The starting design is a 63-residue minibinder that lays two helices against a dinitrogenase iron-molybdenum cofactor biosynthesis protein from the Terrabacteria group. All structures and binding outcomes here are predictions, with no experimental measurements behind them.

Target sequence: MRILLPVNEQDLKTELSPSFGRALFYMVHETETNETTFIENMAATSPGGAGIKAAQSIVDLHADVVITPRCGENAADVLKAANIRLYQSISETALKNIEAFMNNTLAELTQINPGMHGHGG

Starting binder sequence: SLEEELETLLPVYEALQRIIDRIEEEIKSDPNVSEETKADLRYVIAFQEEVFQRIRRARRMLQ

The predicted pose of the binder on its target:
């Protein structure tokens, strides 16, 4: 299972980015191998549609789960259409958020931010 | 596989259409909609076209 988290540093102990679409990187954690990689988010500097561009990149990475503080309505629609589950992050490190998901202590992300990307995601 | 790609891309195409319809209705109902909203519409249309071309390619390769 591939878990994806928006981050601004390539470090397991980093905080999650508050900006889903404009995060500098996506942390990709494979639960079966326990391997973690970081992918640059090419949408981070996009003048428009960053959340949707990021969502397409995440679909192409074959992510199963996204753990994020926030997600824009349009990005969430794309991710859900691709059968990617969205979870509300807690105010902890990326590693702690992965652990919380694996322990079934994260809530699904049900409050989707309306509108387009005045707030990065 | 090409079949798995289609299973992913078809629902994504439909989601992009819903987003387009939502933004177009927002623009129709608000004469002061931001330039950012108009830019987002242009991007989503272009992205849907890219997804459409990927679907067409996959279908041709499955024939």
């Amino acid at each position: 299972m591939r878990i994806l988290l928006p981050v601004n540093e390539q470090d397991l102990k980093t905080e999650l980015s508050p900006s889903f679409g404009r995060a500098l990187f996506y942390m990709v954690h494979e639960t079966e191998t326990n391997e973690t990689t970081f992918i640059e988010n090419m949408a981070a500097t996009s003048p428009g549609g960053a959340g949707i561009k990021a969502a397409q990149s995440i679909v192409d990475l074959h992510a199963d789960v996204v753990i994020t503080p926030r997600c824009g309505e349009n990005a969430a629609d794309v991710l859900k259409a691709a059968n990617i589950r969205l979870y509300q992050s807690i105010s902890e490190t990326a590693l702690k958020n992965i652990e919380a998901f694996m322990n079934n202590t994260l809530a699904e992300l049900t409050q989707i931010n309306p509108g387009m990307h005045g707030h990065g995601g | 596989s090409l079949e798995e790609e289609l299973e992913t891309l078809l629902p994504v195409y439909e989601a992009l259409q819903r987003i387009i319809d939502r933004i177009e209705e927002e623009i129709k109902s608000d004469p002061n909609v931001s330039e950012e909203t108009k830019a987002d519409l242009r991007y989503v249309i272009a992205f849907q076209e890219e997804v459409f071309q990927r679907i067409r390619r996959a279908r041709r390769m499955l024939q």

Residues belong to the binder unless labelled as the target's. On helix 1, P11 and V12 rest on target A81 and A82, and I19 lies against target N74 and D77. R22 forms salt bridges with target E73 and D77 and hydrogen-bonds to target N74.

On helix 2, Y43, V44 and F47 gather around target I52, with Y43 also reaching target G49 and K53, and F47 target Q56. E36 and D40 hydrogen-bond to the backbone of target G118 and G49, respectively, and R54 pairs with target D60.

## Variant 1: I23L/E50D

The predicted effect of I23L/E50D is favorable for binding. L23 only grazes target N74, as isoleucine did, while D50 brushes target Q56 where glutamate had no stable contact. Elsewhere, T8 settles on target A82 and R22 loses its salt bridge to target E73. These shifts do not clearly explain the gain. Both edits carry forward into the running best.

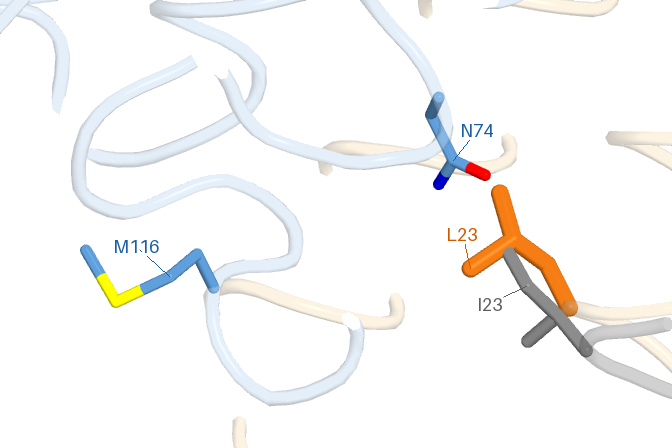
I23L beside target N74 and M116, with the old side chain gray, the new one orange and target residues blue. Only one of the repeated predictions is pictured each time, with dashes for its possible hydrogen bonds; only those that persist from model to model count as bonds in the text.

## Variant 2: A15N/E36A/Y43L

With A15N/E36A/Y43L in place, predicted binding falls sharply. N15 hydrogen-bonds to the backbone of target A81, which alanine only grazed, and L43 adds target G49 and I52 to tyrosine's contact with target K53. However, A36 gives up glutamate's contacts with target G118 and H119 and its internal salt bridge to R22. T8, P11 and V12 also lose packing on target A81 or A82, suggesting that helix 1 is unseated. The edits are dropped.

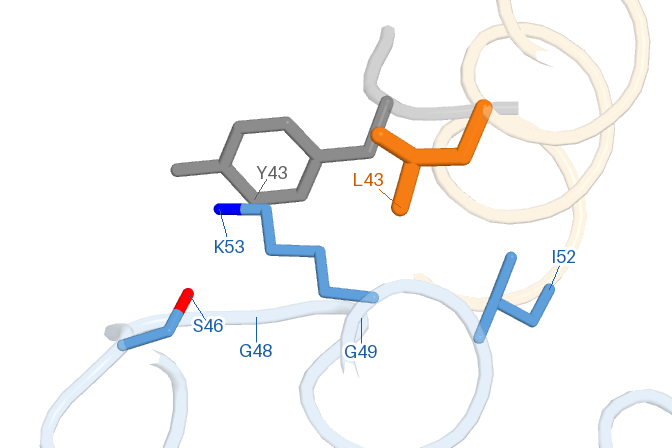
Y43L with target G49, I52 and K53.

## Variant 3: I19F

With I19F, the binder is predicted to fall far short of the running best. Phenylalanine keeps isoleucine's contact with target N74 and also reaches target I52, so lost contacts are not the explanation. The rigid ring may fit poorly in a space suited to isoleucine. I19 stays.

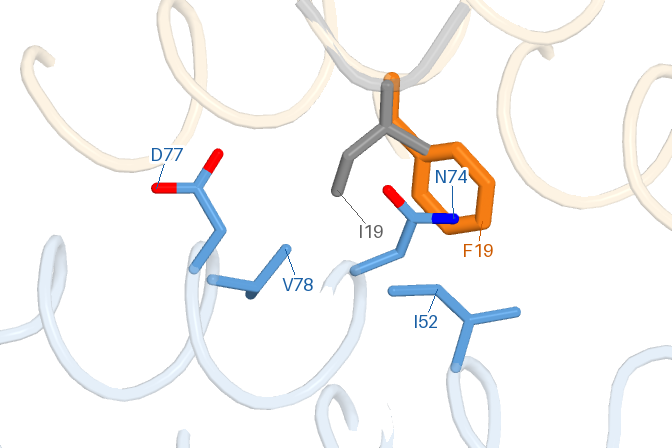
I19F among target I52, N74, D77 and V78.

## Variant 4: L16H/L23W/V44I

In the prediction, L16H/L23W/V44I seems to hurt binding. H16 packs against target V78, which leucine barely reached, and hydrogen-bonds to target Q56. W23 trades a glancing contact with target N74 for target M116, and I44 stays on target I52. Burying a polar histidine or fitting in a bulky tryptophan may cost more than the new contacts return, but the edits cannot be separated. None is kept.

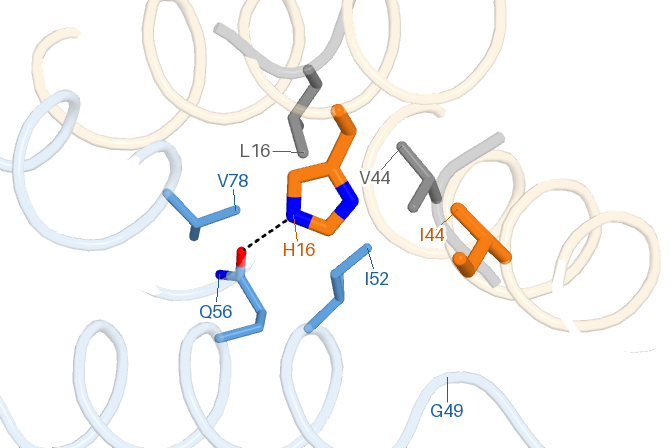
L16H and V44I near target I52, Q56 and V78.

## Variant 5: I19M/V44Y/F47L

For I19M/V44Y/F47L, computed binding is greatly weakened relative to the running best. Beforehand, I19 meets target N74, V44 meets target I52, and F47 spans target I52, Q56 and V78. The variant has no reliable bound arrangement, so its contacts cannot be read. Reshaping so much of the hydrophobic center plausibly spoils the fit, and the edits are discarded.

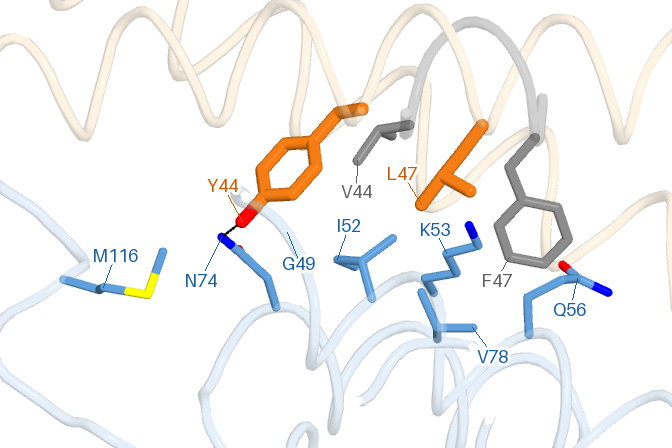
F47L and V44Y with target I52, Q56, N74 and V78.

## Variant 6: Y43W

The expected effect of Y43W is neutral for binding. Tryptophan lies against target K53 just as tyrosine does. Either ring can presumably cover the lysine's aliphatic stem, leaving little to gain from extra size. Y43 stays.

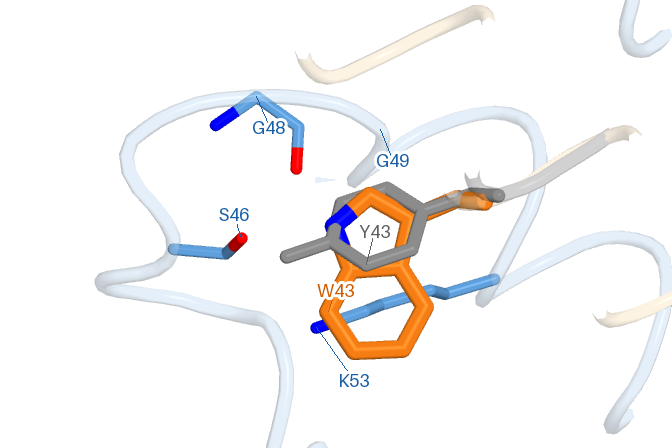
Y43W beside target G49 and K53.

## Variant 7: V12Q/I19V/D50Q

With V12Q/I19V/D50Q in place, modelled binding drops steeply. V12 packed against target A81 and A82, whereas Q12 only skims target V59, V78 and A81, and T8 and P11 lose their packing too. The smaller V19 still meets target N74, Q50 turns a light touch on target Q56 into a hydrogen bond, and R22 regains target E73. These polar gains apparently cannot offset poorer packing along helix 1. The edits are dropped.

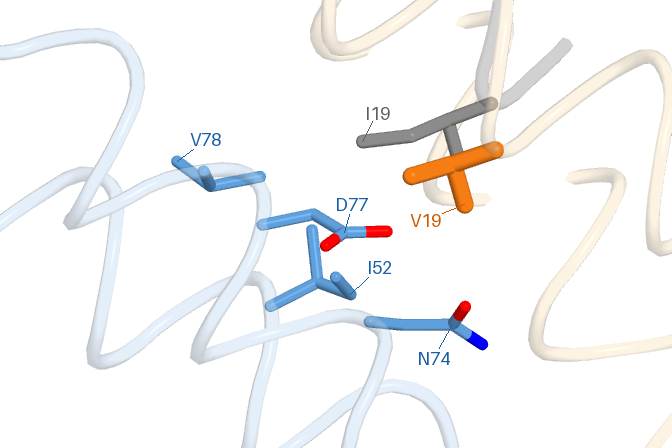
I19V with target N74, D77 and V78.

## Variant 8: D40E

With D40E, the binder is predicted to outbind the running best by a wide margin. Aspartate hydrogen-bonded to the backbone of target G49 and G118. Glutamate instead packs against target G49 and I52 and hydrogen-bonds to target N74. Its extra methylene probably supplies both the nonpolar surface and the reach to span the two target helices. D40E carries forward.

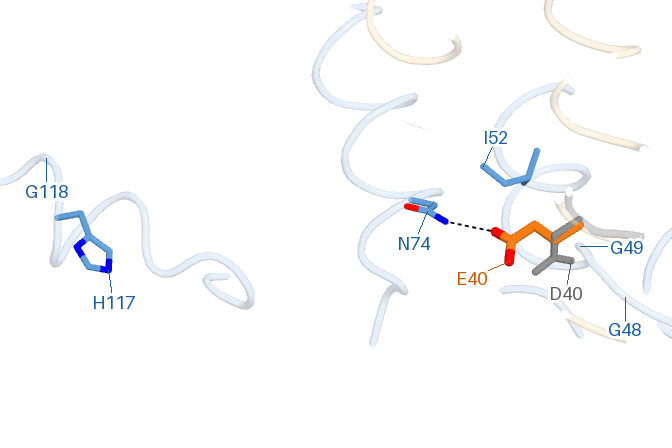
D40E among target G49, I52, N74 and G118.

## Variant 9: I19S/Y43F

I19S/Y43F seems to hurt predicted binding badly. S19 remains against target N74 and adds a hydrogen bond to it. F43 keeps target I52 and K53 but loses the hydrogen bond that tyrosine makes to target Q56 in the running best. A15, L16 and R22 also gain packing. Serine may leave isoleucine's space underfilled, although the missing tyrosine hydroxyl could contribute. Neither edit is kept.

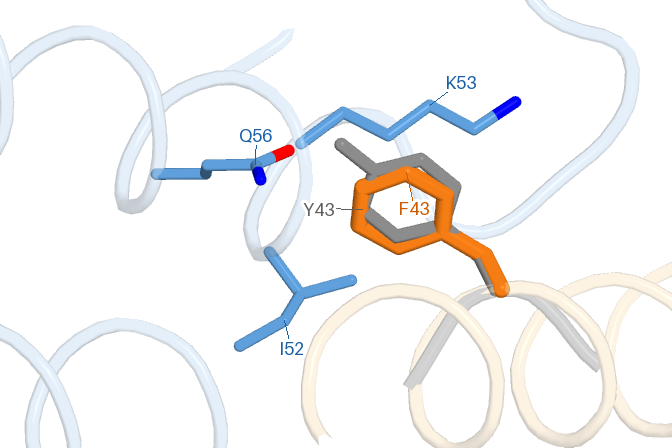
Y43F with target I52, K53 and Q56.

## Variant 10: R56Q

For R56Q, computed binding is essentially unchanged relative to the running best. Neither arginine nor glutamine at this binder position makes a lasting contact with the target, which likely explains why removing the charge matters little. R56 stays.

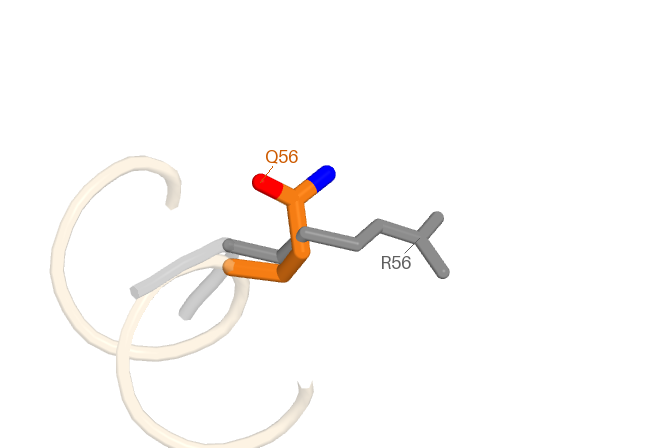
R56Q, with no target residue near enough to be drawn.

## Variant 11: P11S/V12I/A39M

The predicted effect of P11S/V12I/A39M is favorable for binding. S11 replaces proline's packing on target A81 with a hydrogen bond to its backbone. I12 covers target A81 and A82 as valine did, M39 keeps alanine's contact with target G48, and T8 gains a hydrogen bond to target N83. Removing a helical proline and enlarging the nonpolar side chains may improve the seating, though no edit can be credited alone. All three carry forward.

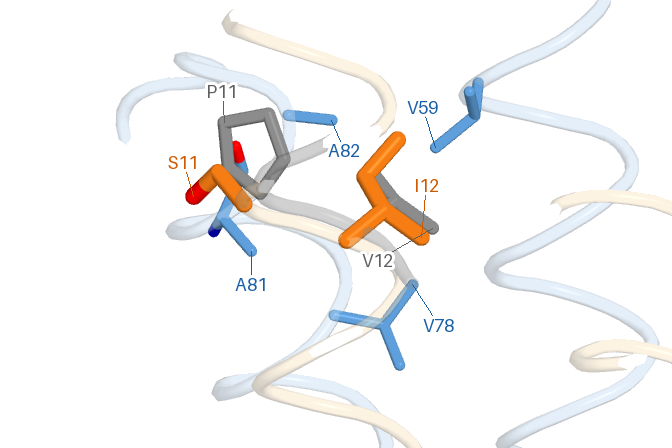
V12I and P11S against target V78, A81 and A82.

## Variant 12: M39T/V44W/F47S

With M39T/V44W/F47S in place, expected binding falls heavily. T39 retains only a faint contact with target G48, and S47 loses phenylalanine's packing on target Q56 and V78. W44 extends from target I52 to target N74 and V78, while the T8 bond to target N83 disappears. Bulk at position 44 apparently does not replace the ring at 47, and may itself crowd the interface. The edits are discarded.

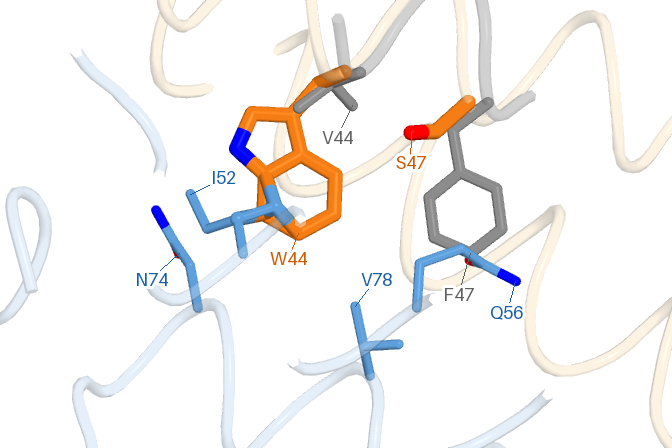
V44W and F47S with target I52, Q56, N74 and V78.

## Variant 13: I19L/E36D/E40F

With I19L/E36D/E40F, the binder is predicted to underperform the running best severely. No dependable pose emerges to compare with the earlier contacts of I19 with target N74, E36 with target G48, and E40 with target G49, I52 and N74. Phenylalanine cannot supply glutamate's hydrogen bond, and leucine branches differently from isoleucine, so either could contribute. None of the edits is kept.

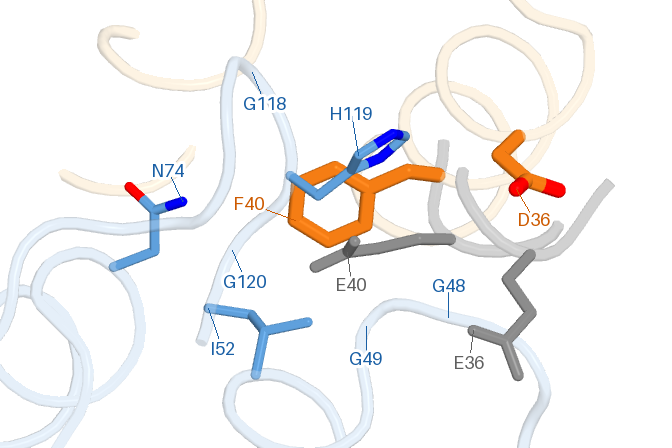
E40F and E36D near target G48, G49, I52 and N74.

## Variant 14: I12A/E40D/Y43E

In the model, I12A/E40D/Y43E seems to hurt binding greatly. A12 loses target A82 and scarcely reaches target A81. D40 returns to the backbone of target G49, giving up target I52 and N74, and E36 leaves target G48. E43 adds a salt bridge to target K53, where tyrosine only packed, but this does not rescue the variant. Reversing D40E probably accounts for part of the loss. The edits are dropped.

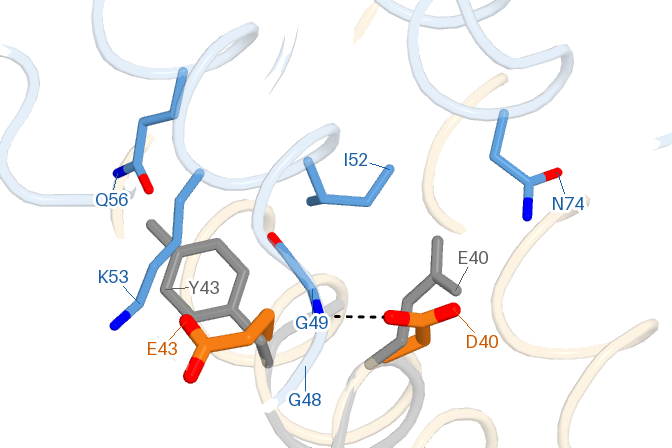
Y43E and E40D with target G49, I52, K53 and N74.

## Variant 15: N32G

For N32G, predicted binding is about level with the running best. Asparagine in this binder loop has no stable target contact, and glycine merely brushes target G120. The T8 hydrogen bond to target N83 is lost, suggesting that it is dispensable. N32 stays.

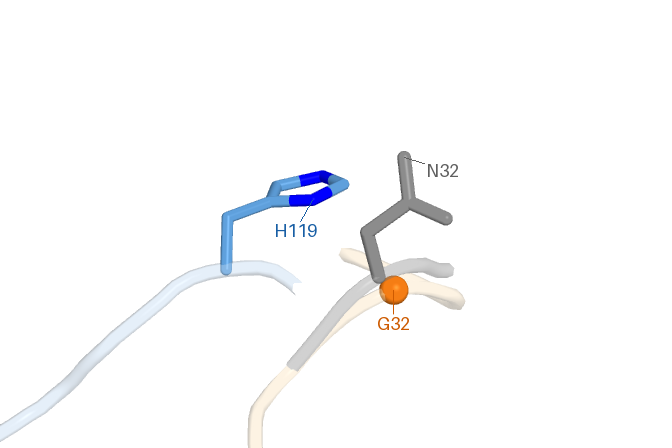
N32G near target H119, with the old binder laid onto the new pose.

## Variant 16: A15G

The computed effect of A15G is unfavorable for binding. Alanine lightly touches target D77 and A81, and glycine holds neither. I19 gains target D77, but M39 leaves target G48 and T8 loses its bond to target N83. Glycine's low helix propensity and missing methyl group may loosen helix 1. A15 stays.

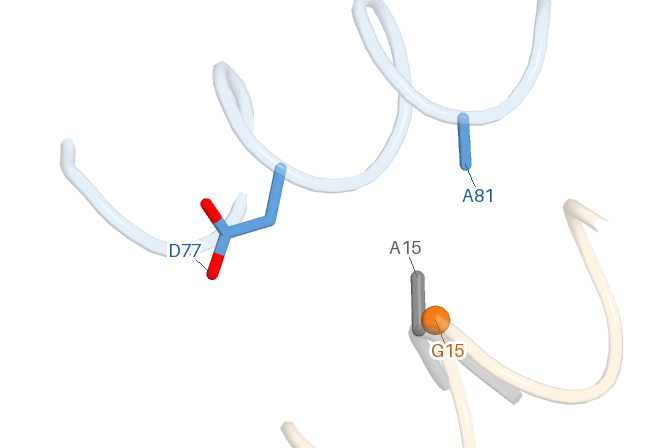
A15G opposite target D77 and A81.

## What the predictions favor

The overall best is variant 11, which carries P11S/V12I/I23L/A39M/D40E/E50D. It has a confidently modelled interface and is predicted to bind far better than the starting design.

Final binder sequence: SLEEELETLLSIYEALQRIIDRLEEEIKSDPNVSEETKMELRYVIAFQEDVFQRIRRARRMLQ

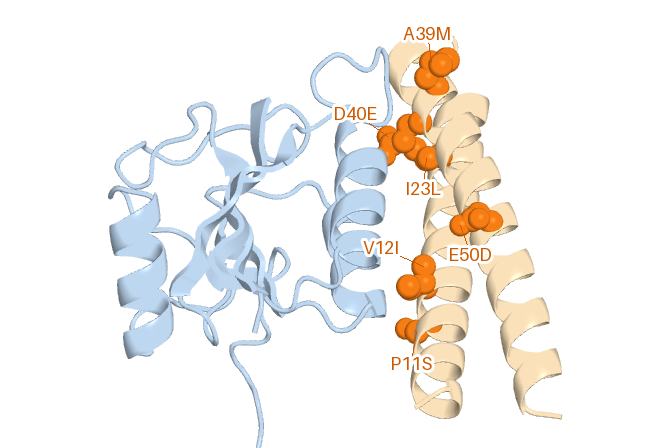
The final complex, with the target pale blue, the binder pale orange and side chains that differ from the start as orange spheres.

The predictions most clearly favor glutamate at position 40, long enough to pack on target G49 and I52 while hydrogen-bonding to target N74. They also favor isoleucine at 19, against target N74. Every variant replacing it fares far worse, although only phenylalanine is tested alone.

Around this center, the favored design places a compact V44 on target I52, an aromatic F47 on target Q56 and V78, and a ring at 43, tyrosine or equally tryptophan, on target K53. Target A81 and A82 appear to suit a branched hydrophobic residue at 12, flanked by T8 and S11, with alanine preferred to glycine at 15. E36 and M39 cover target G48, while R22 and R54 pair with target D77 and D60, though these salt bridges are not tested directly.

The predictions argue against shortening E40, replacing I19 or putting glycine at 15. Less certainly, because the edits come in combinations, they disfavor small or polar residues at 12, bulky rings at 44 and loss of the ring at 47. Added hydrogen bonds and salt bridges do not appear to compensate for disturbed packing on this target.